# Reshaping a minibinder for a bacterial DUF1152 protein

We start with a helical minibinder of 65 residues, resting against a bacterial DUF1152 domain-containing protein. Its first helix lies among the target's loops, while its third and fourth meet a helix near the target's C-terminus. Every structure and binding outcome here is computed, and none is measured.

The target: MDLSTSPLFHRLADARHVLIAGAGGGFDVFSGLPLFFRLRELGKQVSLANLSFTRLEAVEGTVLAPGLMRVDAHTNGPEHYFPEGLLARWFLSRGEQVPVYCFERTGVVPLREAYEVLRERLGFDTVVLVDGGTDILMRGDEVGLGTPEEDLSSLAAVDALPLRDKLVVCLGFGVDFHHGVCHAHFLESVSALSQQGAYLGVTALLEGMPEVALYRDAVKDVCERMPRAPSIVSLSVVSALEGEYGDVHRTVRTKGSTLWINPLMSMYWAFDLTAVARRCLYLDSLRDTQTAWEVADRILSFRNQCQRIRPWKDIPV

The starting design: SRELVDDLTDEERKTAEEIAAKHQEPEALKKAAKAYQKKFGIITVYNAYVILIFAVEDYQYRQAQ

Co-folded model of the target and the binder:
């Protein structure tokens, strides 16, 4: 590896079949689309999965296992919220049949079991877990964890998989600042992971890249078809790609909030998943959870018992 | 669960803050989440519960300053 070689793509060089999986629900899998398109151009098989906020009981998809459903362009689902179905339809509009594998929000045990079934069915040798935002890197004693329940459930489930490789990729630096995710604590996490050899650097997404143009087109299409619940993360990243800076709002959902559009939002921040999992102070307490309710309870209990909460700290520049 | 808290109305946010000031324990929050979900039409009771947990985190931080 040298200055002319992306550490992320060097790490993925021997992967044959990559699962790109959204960690925290909603549009998280969309944040993986630039990587999806590039890896396919490199000759790899690539599949899409997402921990889903969609009411899967209202989705007419193919059930592969408890809490695991295959969604394609012909799958009927809820009228007002179905990003995975709309994504599959966007692929079909391009002449491609690309399913999205949807995980139900459960505890870590059923989620891990669903991931194992998917691994057996698809034969992927690598997982890239994608977070739209940066709160997946909060280890538990920071002033704010953002919304960790789904991210950490996915992290715990994937950590348990016996795979050739497992990565975490964040897109949308700063997008969760108003949810209490401190910039300084994210950068501290990056430094700590770097000391372990687990930081794979950044890859800037730029408007001139074909993969970025496709990502932007998919985000715009699906958000237009879901006007009541567009992705704040994806639209913020698109704003940053377009050179917007500062307090910029593309949806009424962010009106009145402090939304800082910045060029770091359009960078992929990549990490070794096992090291991210090991750094989390409470991940082991989640591993035997059966329900999403238990996950939320364990996180709340850890926070209530945490003796030292590290305070908010500004970046000194 | 970023989408769960991203676009709370002023009334949703204020109600969550009021609940968090009174109830920080899981069982009390789960009961409050049922009423919160029904009042505001949150997609699921679980989503309402996570919204209230987020409000408890903010309340406890403010109390520690």
């Amino acid at each position: 590896m040298d200055l002319s070689t992306s550490p992320l793509f060097h790490r993925l060089a021997d992967a044959r079949h990559v699962l790109i999986a959204g960690a925290g629900g909603g549009f998280d899998v969309f944040s993986g689309l630039p990587l999806f398109f590039r890896l396919r151009e490199l000759g790899k098989q690539v599949s899409l999965a997402n921990l889903s906020f969609t009411r899967l009981e209202a989705v007419e998809g193919t059930v592969l296992a408890p809490g695991l459903m295959r969604v394609d362009a012909h799958t009927n689902g809820p009228e007002h919220y179905f990003p995975e179905g709309l994504l599959a339809r966007w692929f079909l509009s391009r002449g491609e049949q690309v399913p999205v594998y949807c995980f139900e929000r459960t505890g870590v045990v059923p989620l891990r079991e669903a991931y194992e079934v998917l691994r057996e069915r698809l034969g992927f040798d690598t997982v890239v877990l994608v977070d739209g935002g940066t709160d997946i890197l909060m280890r538990g004693d920071e002033v704010g964890l953002g919304t960790p329940e789904e991210d950490l459930s996915s992290l715990a489930a994937v950590d348990a998989l016996p795979l050739r490789d497992k990565l975490v990729v964040c897109l949308g630096f700063g997008v969760d600042f108003h949810h209490g995710v401190c910039h300084a604590h994210f950068l501290e996490s990056v430094s700590a992971l770097s000391q372990q050899g687990a930081y794979l650097g950044v890859t800037a997404l730029l408007e001139g890249m074909p993969e970025v143009a496709l990502y932007r087109d998919a985000v715009k299409d699906v958000c237009e078809r879901m006007p009541r619940a567009p992705s704040i993360v994806s639209l913020s990243v698109v704003s940053a790609l377009e050179g917007e800076y500062g307090d910029v709002h593309r949806t009424v959902r962010t009106k009145g909030s402090t939304l800082w559009i910045n060029p770091l939002m359009s960078m992929y921040w990549a990490f070794d998943l096992t090291a991210v999992a090991r750094r989390c102070l409470y991940l082991d307490s989640l591993r035997d959870t059966q329900t999403a309710w238990e996950v939320a309870d364990r996180i709340l209990s850890f926070r209530n018992q945490c003796q030292r909460i590290r305070p908010w700290k500004d970046i000194p520049v | 669960s970023r989408e769960l808290v991203d676009d709370l109305t002023d009334e949703e946010r204020k109600t969550a803050e009021e609940i968090a000031a009174k109830h920080q324990e899981p069982e009390a929050l789960k009961k409050a989440a049922k009423a919160y979900q029904k009042k505001f039409g949150i997609i699921t009771v679980y989503n309402a519960y996570v919204i209230l947990i987020f409000a408890v985190e903010d309340y406890q931080y403010r109390q520690a300053q």

At the loops, binder R2, V5 and D6 gather around target H179. Along the target helix, binder Y46 and Y49 lean on W293, while binder K30 and E57 form salt bridges with D297 and R303. We build each mutant from the best design so far, the template, and compare the two.

## 1. P26R, L29R, Y61W

Binder P26 rests on target L300, which L29 only grazes, and Y61 lies against target V143. With all three replaced, predicted affinity decreases sharply. No reliable pose emerges, so we cannot trace the cause.

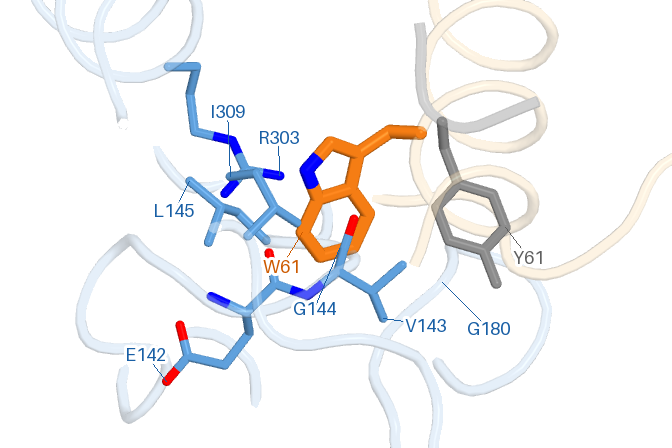
Y61W laid onto the template's pose near target V143, R303 and I309, with the old side chain gray, the new one orange and target residues blue. Here and below, any dashes link polar atoms that lie close in one sampled model; the text goes by what most predictions agree on, which may be fewer bonds.

## 2. Y46F, Y49S

Both binder tyrosines touch target W293. Y46 also meets target A292, while Y49 meets target A296 and hydrogen-bonds to D297. This pair of edits is predicted to diminish binding greatly, leaving the placement uncertain. Serine probably cannot cover the surface that a ring does, though Y46F may contribute.

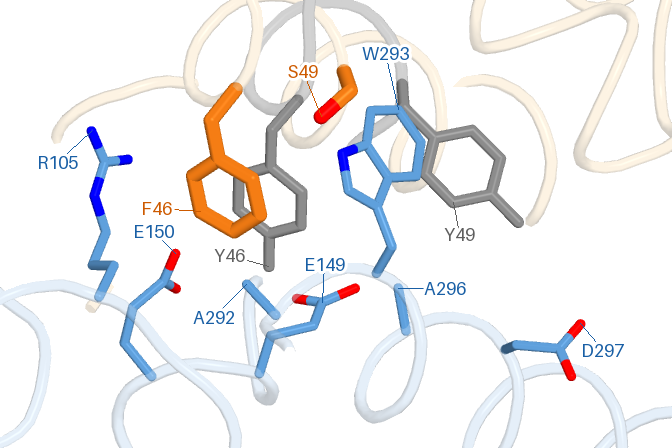
Y46F and Y49S beside target A292, W293, A296 and D297.

## 3. S1D, P26M, E57D

Binder S1 hydrogen-bonds to target T147 and E150, P26 touches target L300, and E57 pairs with target R303. Predicted affinity decreases. Without a dependable pose, we can only suspect that one aspartate repels E150 or the other falls short of R303.

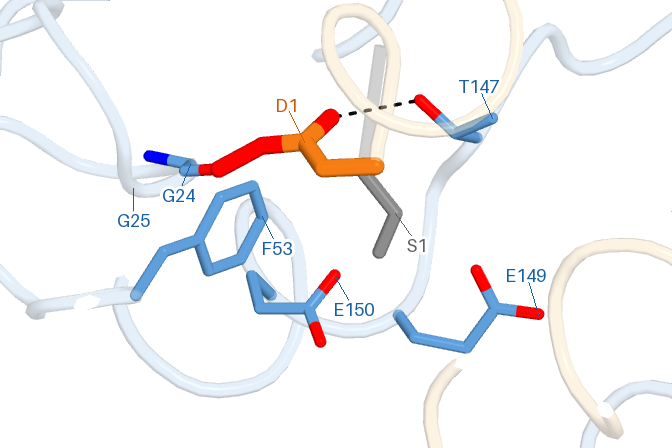
S1D near target G24, T147 and E150.

## 4. R2L, K30E, E57L

Binder R2 hydrogen-bonds to target H179 and the V175 backbone, while K30 and E57 bridge to target D297 and R303. The mutant is predicted to diminish binding and has no clear pose. Giving up both salt bridges is a plausible cause.

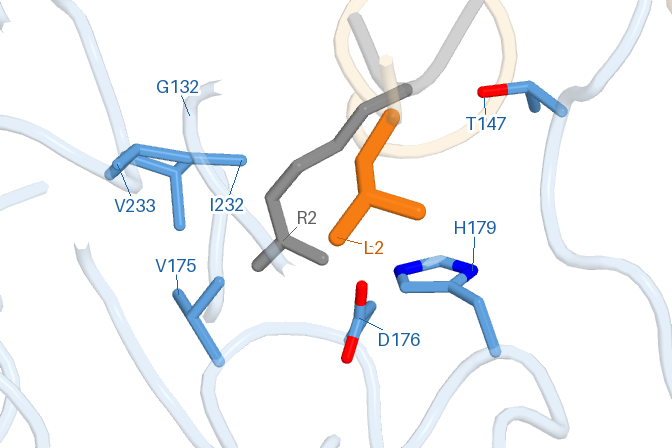
R2L among target V175, D176, H179 and V233.

## 5. L4Q, I53F

Binder L4 brushes target R105, and I53 sits against target A296 and L300. Here predicted affinity decreases, with the new contacts unresolved. Perhaps a ring fits poorly in isoleucine's place, but the edits are not separated.

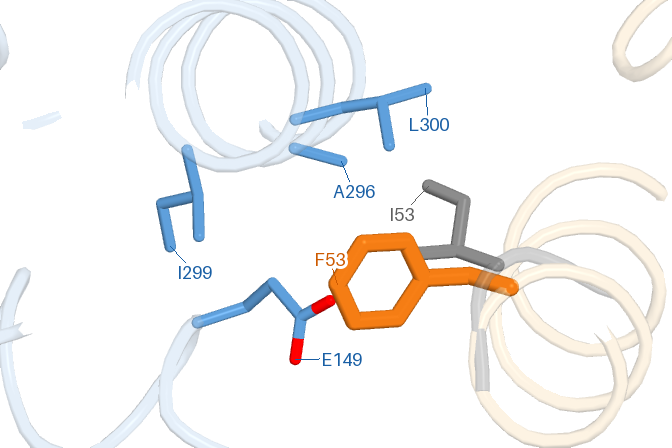
I53F beside target A296, I299 and L300.

## 6. S1N, K30H, Y49D

Binder S1 bonds to target T147 and E150, while K30 and Y49 both engage target W293 and D297. We see a large decrease in predicted affinity, and no trustworthy pose. The aspartate may hurt twice, removing a ring and bringing negative charge toward D297.

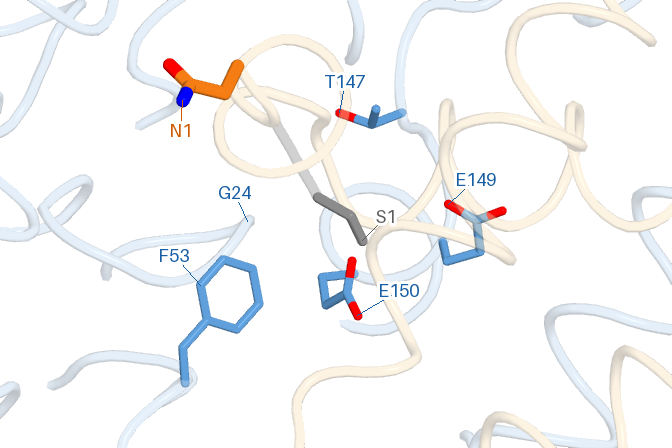
S1N laid onto the template's pose near target T147, E149 and E150.

## 7. L29I, I53E

Binder L29 skims target L300, while I53 nestles against that leucine and target A296. These edits are predicted to diminish binding. The placement is uncertain, but a carboxylate would probably suit this nonpolar patch poorly.

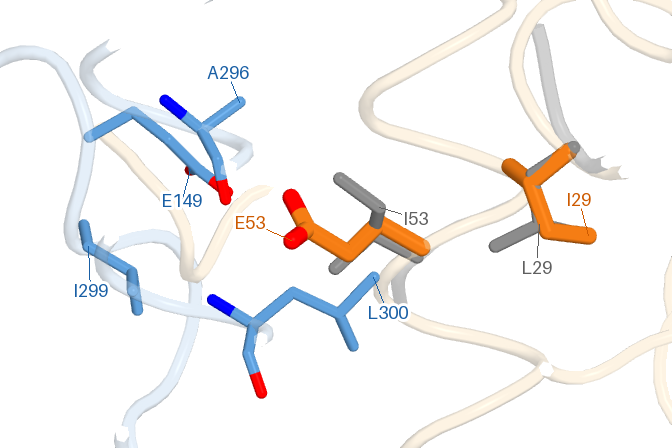
I53E and L29I laid onto the template's pose near target A296, I299 and L300.

## 8. V5N, D6Y

Binder V5 touches target T147 and H179; D6 hydrogen-bonds to that histidine and meets target I232. Predicted affinity is essentially unchanged, so the starting design remains our template.

The asparagine hardly reaches H179, and the tyrosine settles against target R253. New hydrogen bonds from binder S1 and E3 may offset the losses.

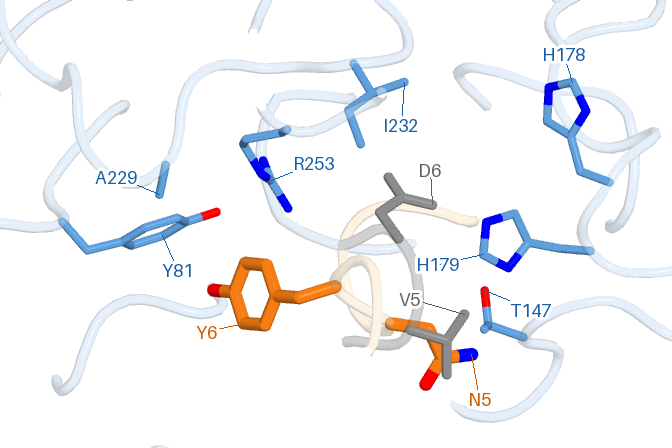
D6Y and V5N near target T147, H179, I232 and R253.

## 9. D58Q, A64R

Neither D58 nor A64, on the binder's fourth helix, keeps steady contact with the target. Predicted affinity increases, and both edits enter the template.

The glutamine grazes target H179, and the arginine lies against target I309, despite the like charge of target R303 nearby. Extra packing at the rim may explain the gain, though either edit could be responsible.

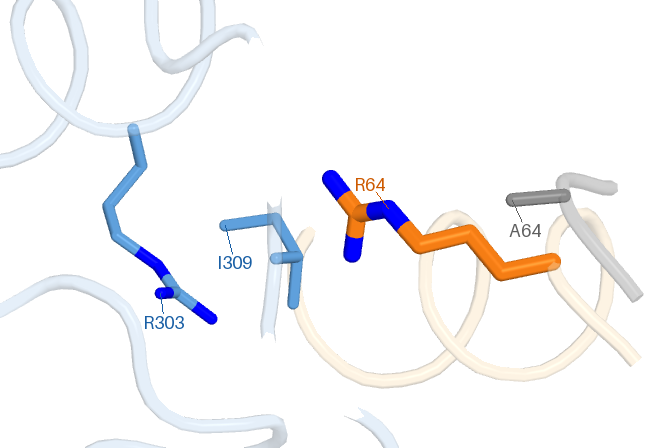
A64R beside target R303 and I309.

## 10. E3N, Y49T, I53Y

Binder E3 touches target F53 and hydrogen-bonds to target Y81. Binder Y49 and I53 together cover target W293, A296, D297 and L300. Predicted affinity decreases steeply, and no convincing pose appears. Every mutant replacing Y49 has now suffered a large drop, which suggests that its ring matters, although it never changes alone.

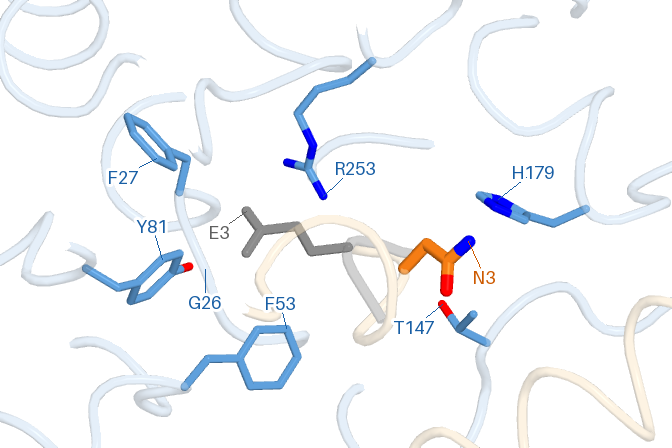
E3N near target G26, F27, F53 and Y81.

## 11. V5L, D7Q, N47E

Binder V5 now touches just target H179, D7 forms a salt bridge with target R253, and N47 hydrogen-bonds to target R105. This combination is predicted to boost binding, and we carry all three forward.

Leucine spans target T147 and H179. Glutamine gives up the salt bridge, but meets target A229 and bonds to R253 through its own backbone. Glutamate pairs with target R55 and R105. Longer nonpolar reach and an acid facing the arginines are both plausible benefits.

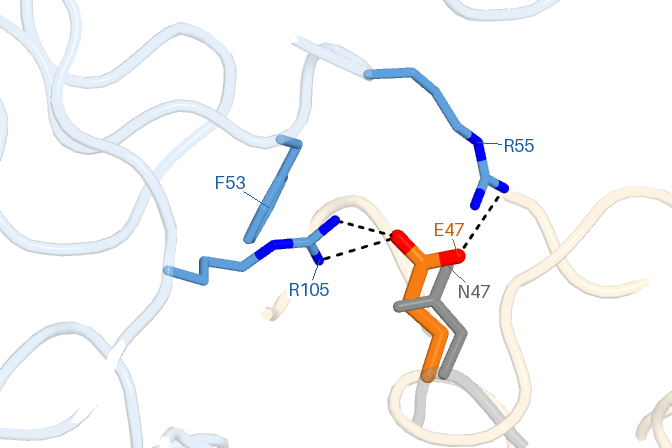
N47E beside target F53, R55 and R105.

## 12. I43T, R64Y

Binder I43, in a loop, lightly touches target R55, and R64 rests on target I309. The result is a decrease in predicted affinity.

Both replacements contact those same partners, but R55 loses its salt bridge to binder E47 and its hydrogen bond to the binder's I42 backbone. Those indirect losses may contribute.

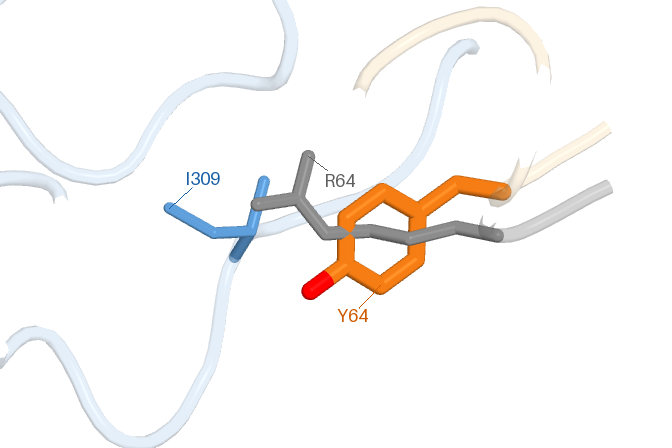
R64Y beside target I309.

## 13. L5Y, L29A

Binder L5 lies across target T147 and H179, while L29 just reaches target L300. These edits are predicted to diminish binding severely.

Neither new side chain holds a steady contact. Since the mutant with asparagine at position 5 was tolerated, tyrosine's bulk may matter more than the lost packing. Alanine might also loosen the binder's own fold.

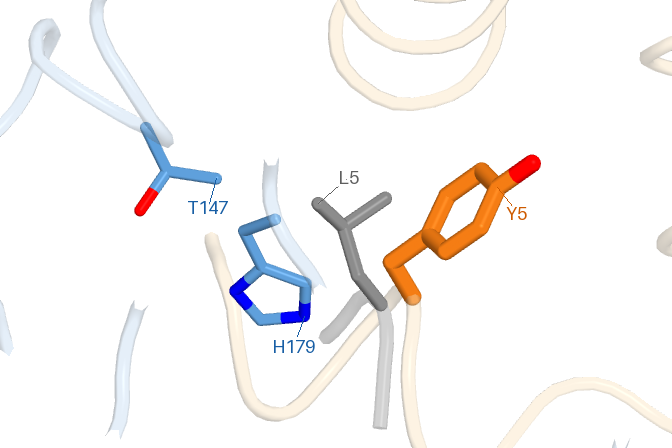
L5Y near target T147 and H179.

## 14. R2S, V50I

Binder R2 now forms salt bridges with target D135 and D176, hydrogen-bonds to target G132 and T147, and touches target H179 and V233. Binder V50 meets target E149. Predicted affinity increases greatly, and both edits join the template.

Serine keeps only the H179 contact, and isoleucine stays against E149. Binder E3 regains packing with target Y81, while E47 loses its bridge to target R55 and I53 leaves target A296. These contacts do not explain so large a gain.

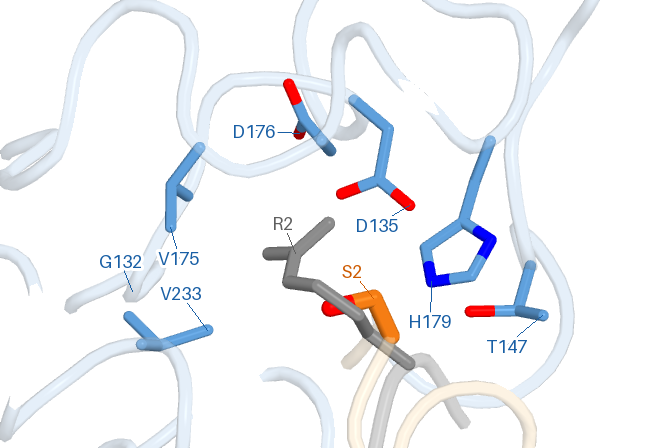
R2S among target G132, D135, T147, D176 and H179.

## What this target wants

That last mutant is our best design, with predicted affinity far above the start. It carries R2S, V5L, D7Q, N47E, V50I, D58Q and A64R.

The final design: SSELLDQLTDEERKTAEEIAAKHQEPEALKKAAKAYQKKFGIITVYEAYIILIFAVEQYQYRQRQ

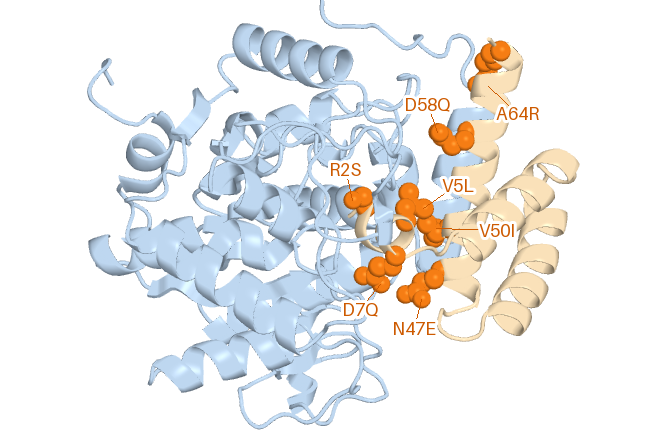
The final complex, with the target pale blue, the binder pale orange and side chains that differ from the start as orange spheres.

Because the edits come in groups, preferences at single positions remain inferences. Along the target helix bearing W293 and L300, the predictions favor binder tyrosines at 46 and 49 and a branched nonpolar residue at 53. Flanking these, binder K30 and E57 complement target D297 and R303.

Near target H179, they favor a small serine at binder position 2 and leucine at 5. Elsewhere, they favor glutamate at 47 facing target R105, isoleucine at 50 against target E149, and arginine at 64 reaching target I309.

They disfavor combinations that strip the ring from binder position 49, put an aromatic or acidic residue at 53, place tyrosine at 5, or disturb the salt bridges at 30 and 57.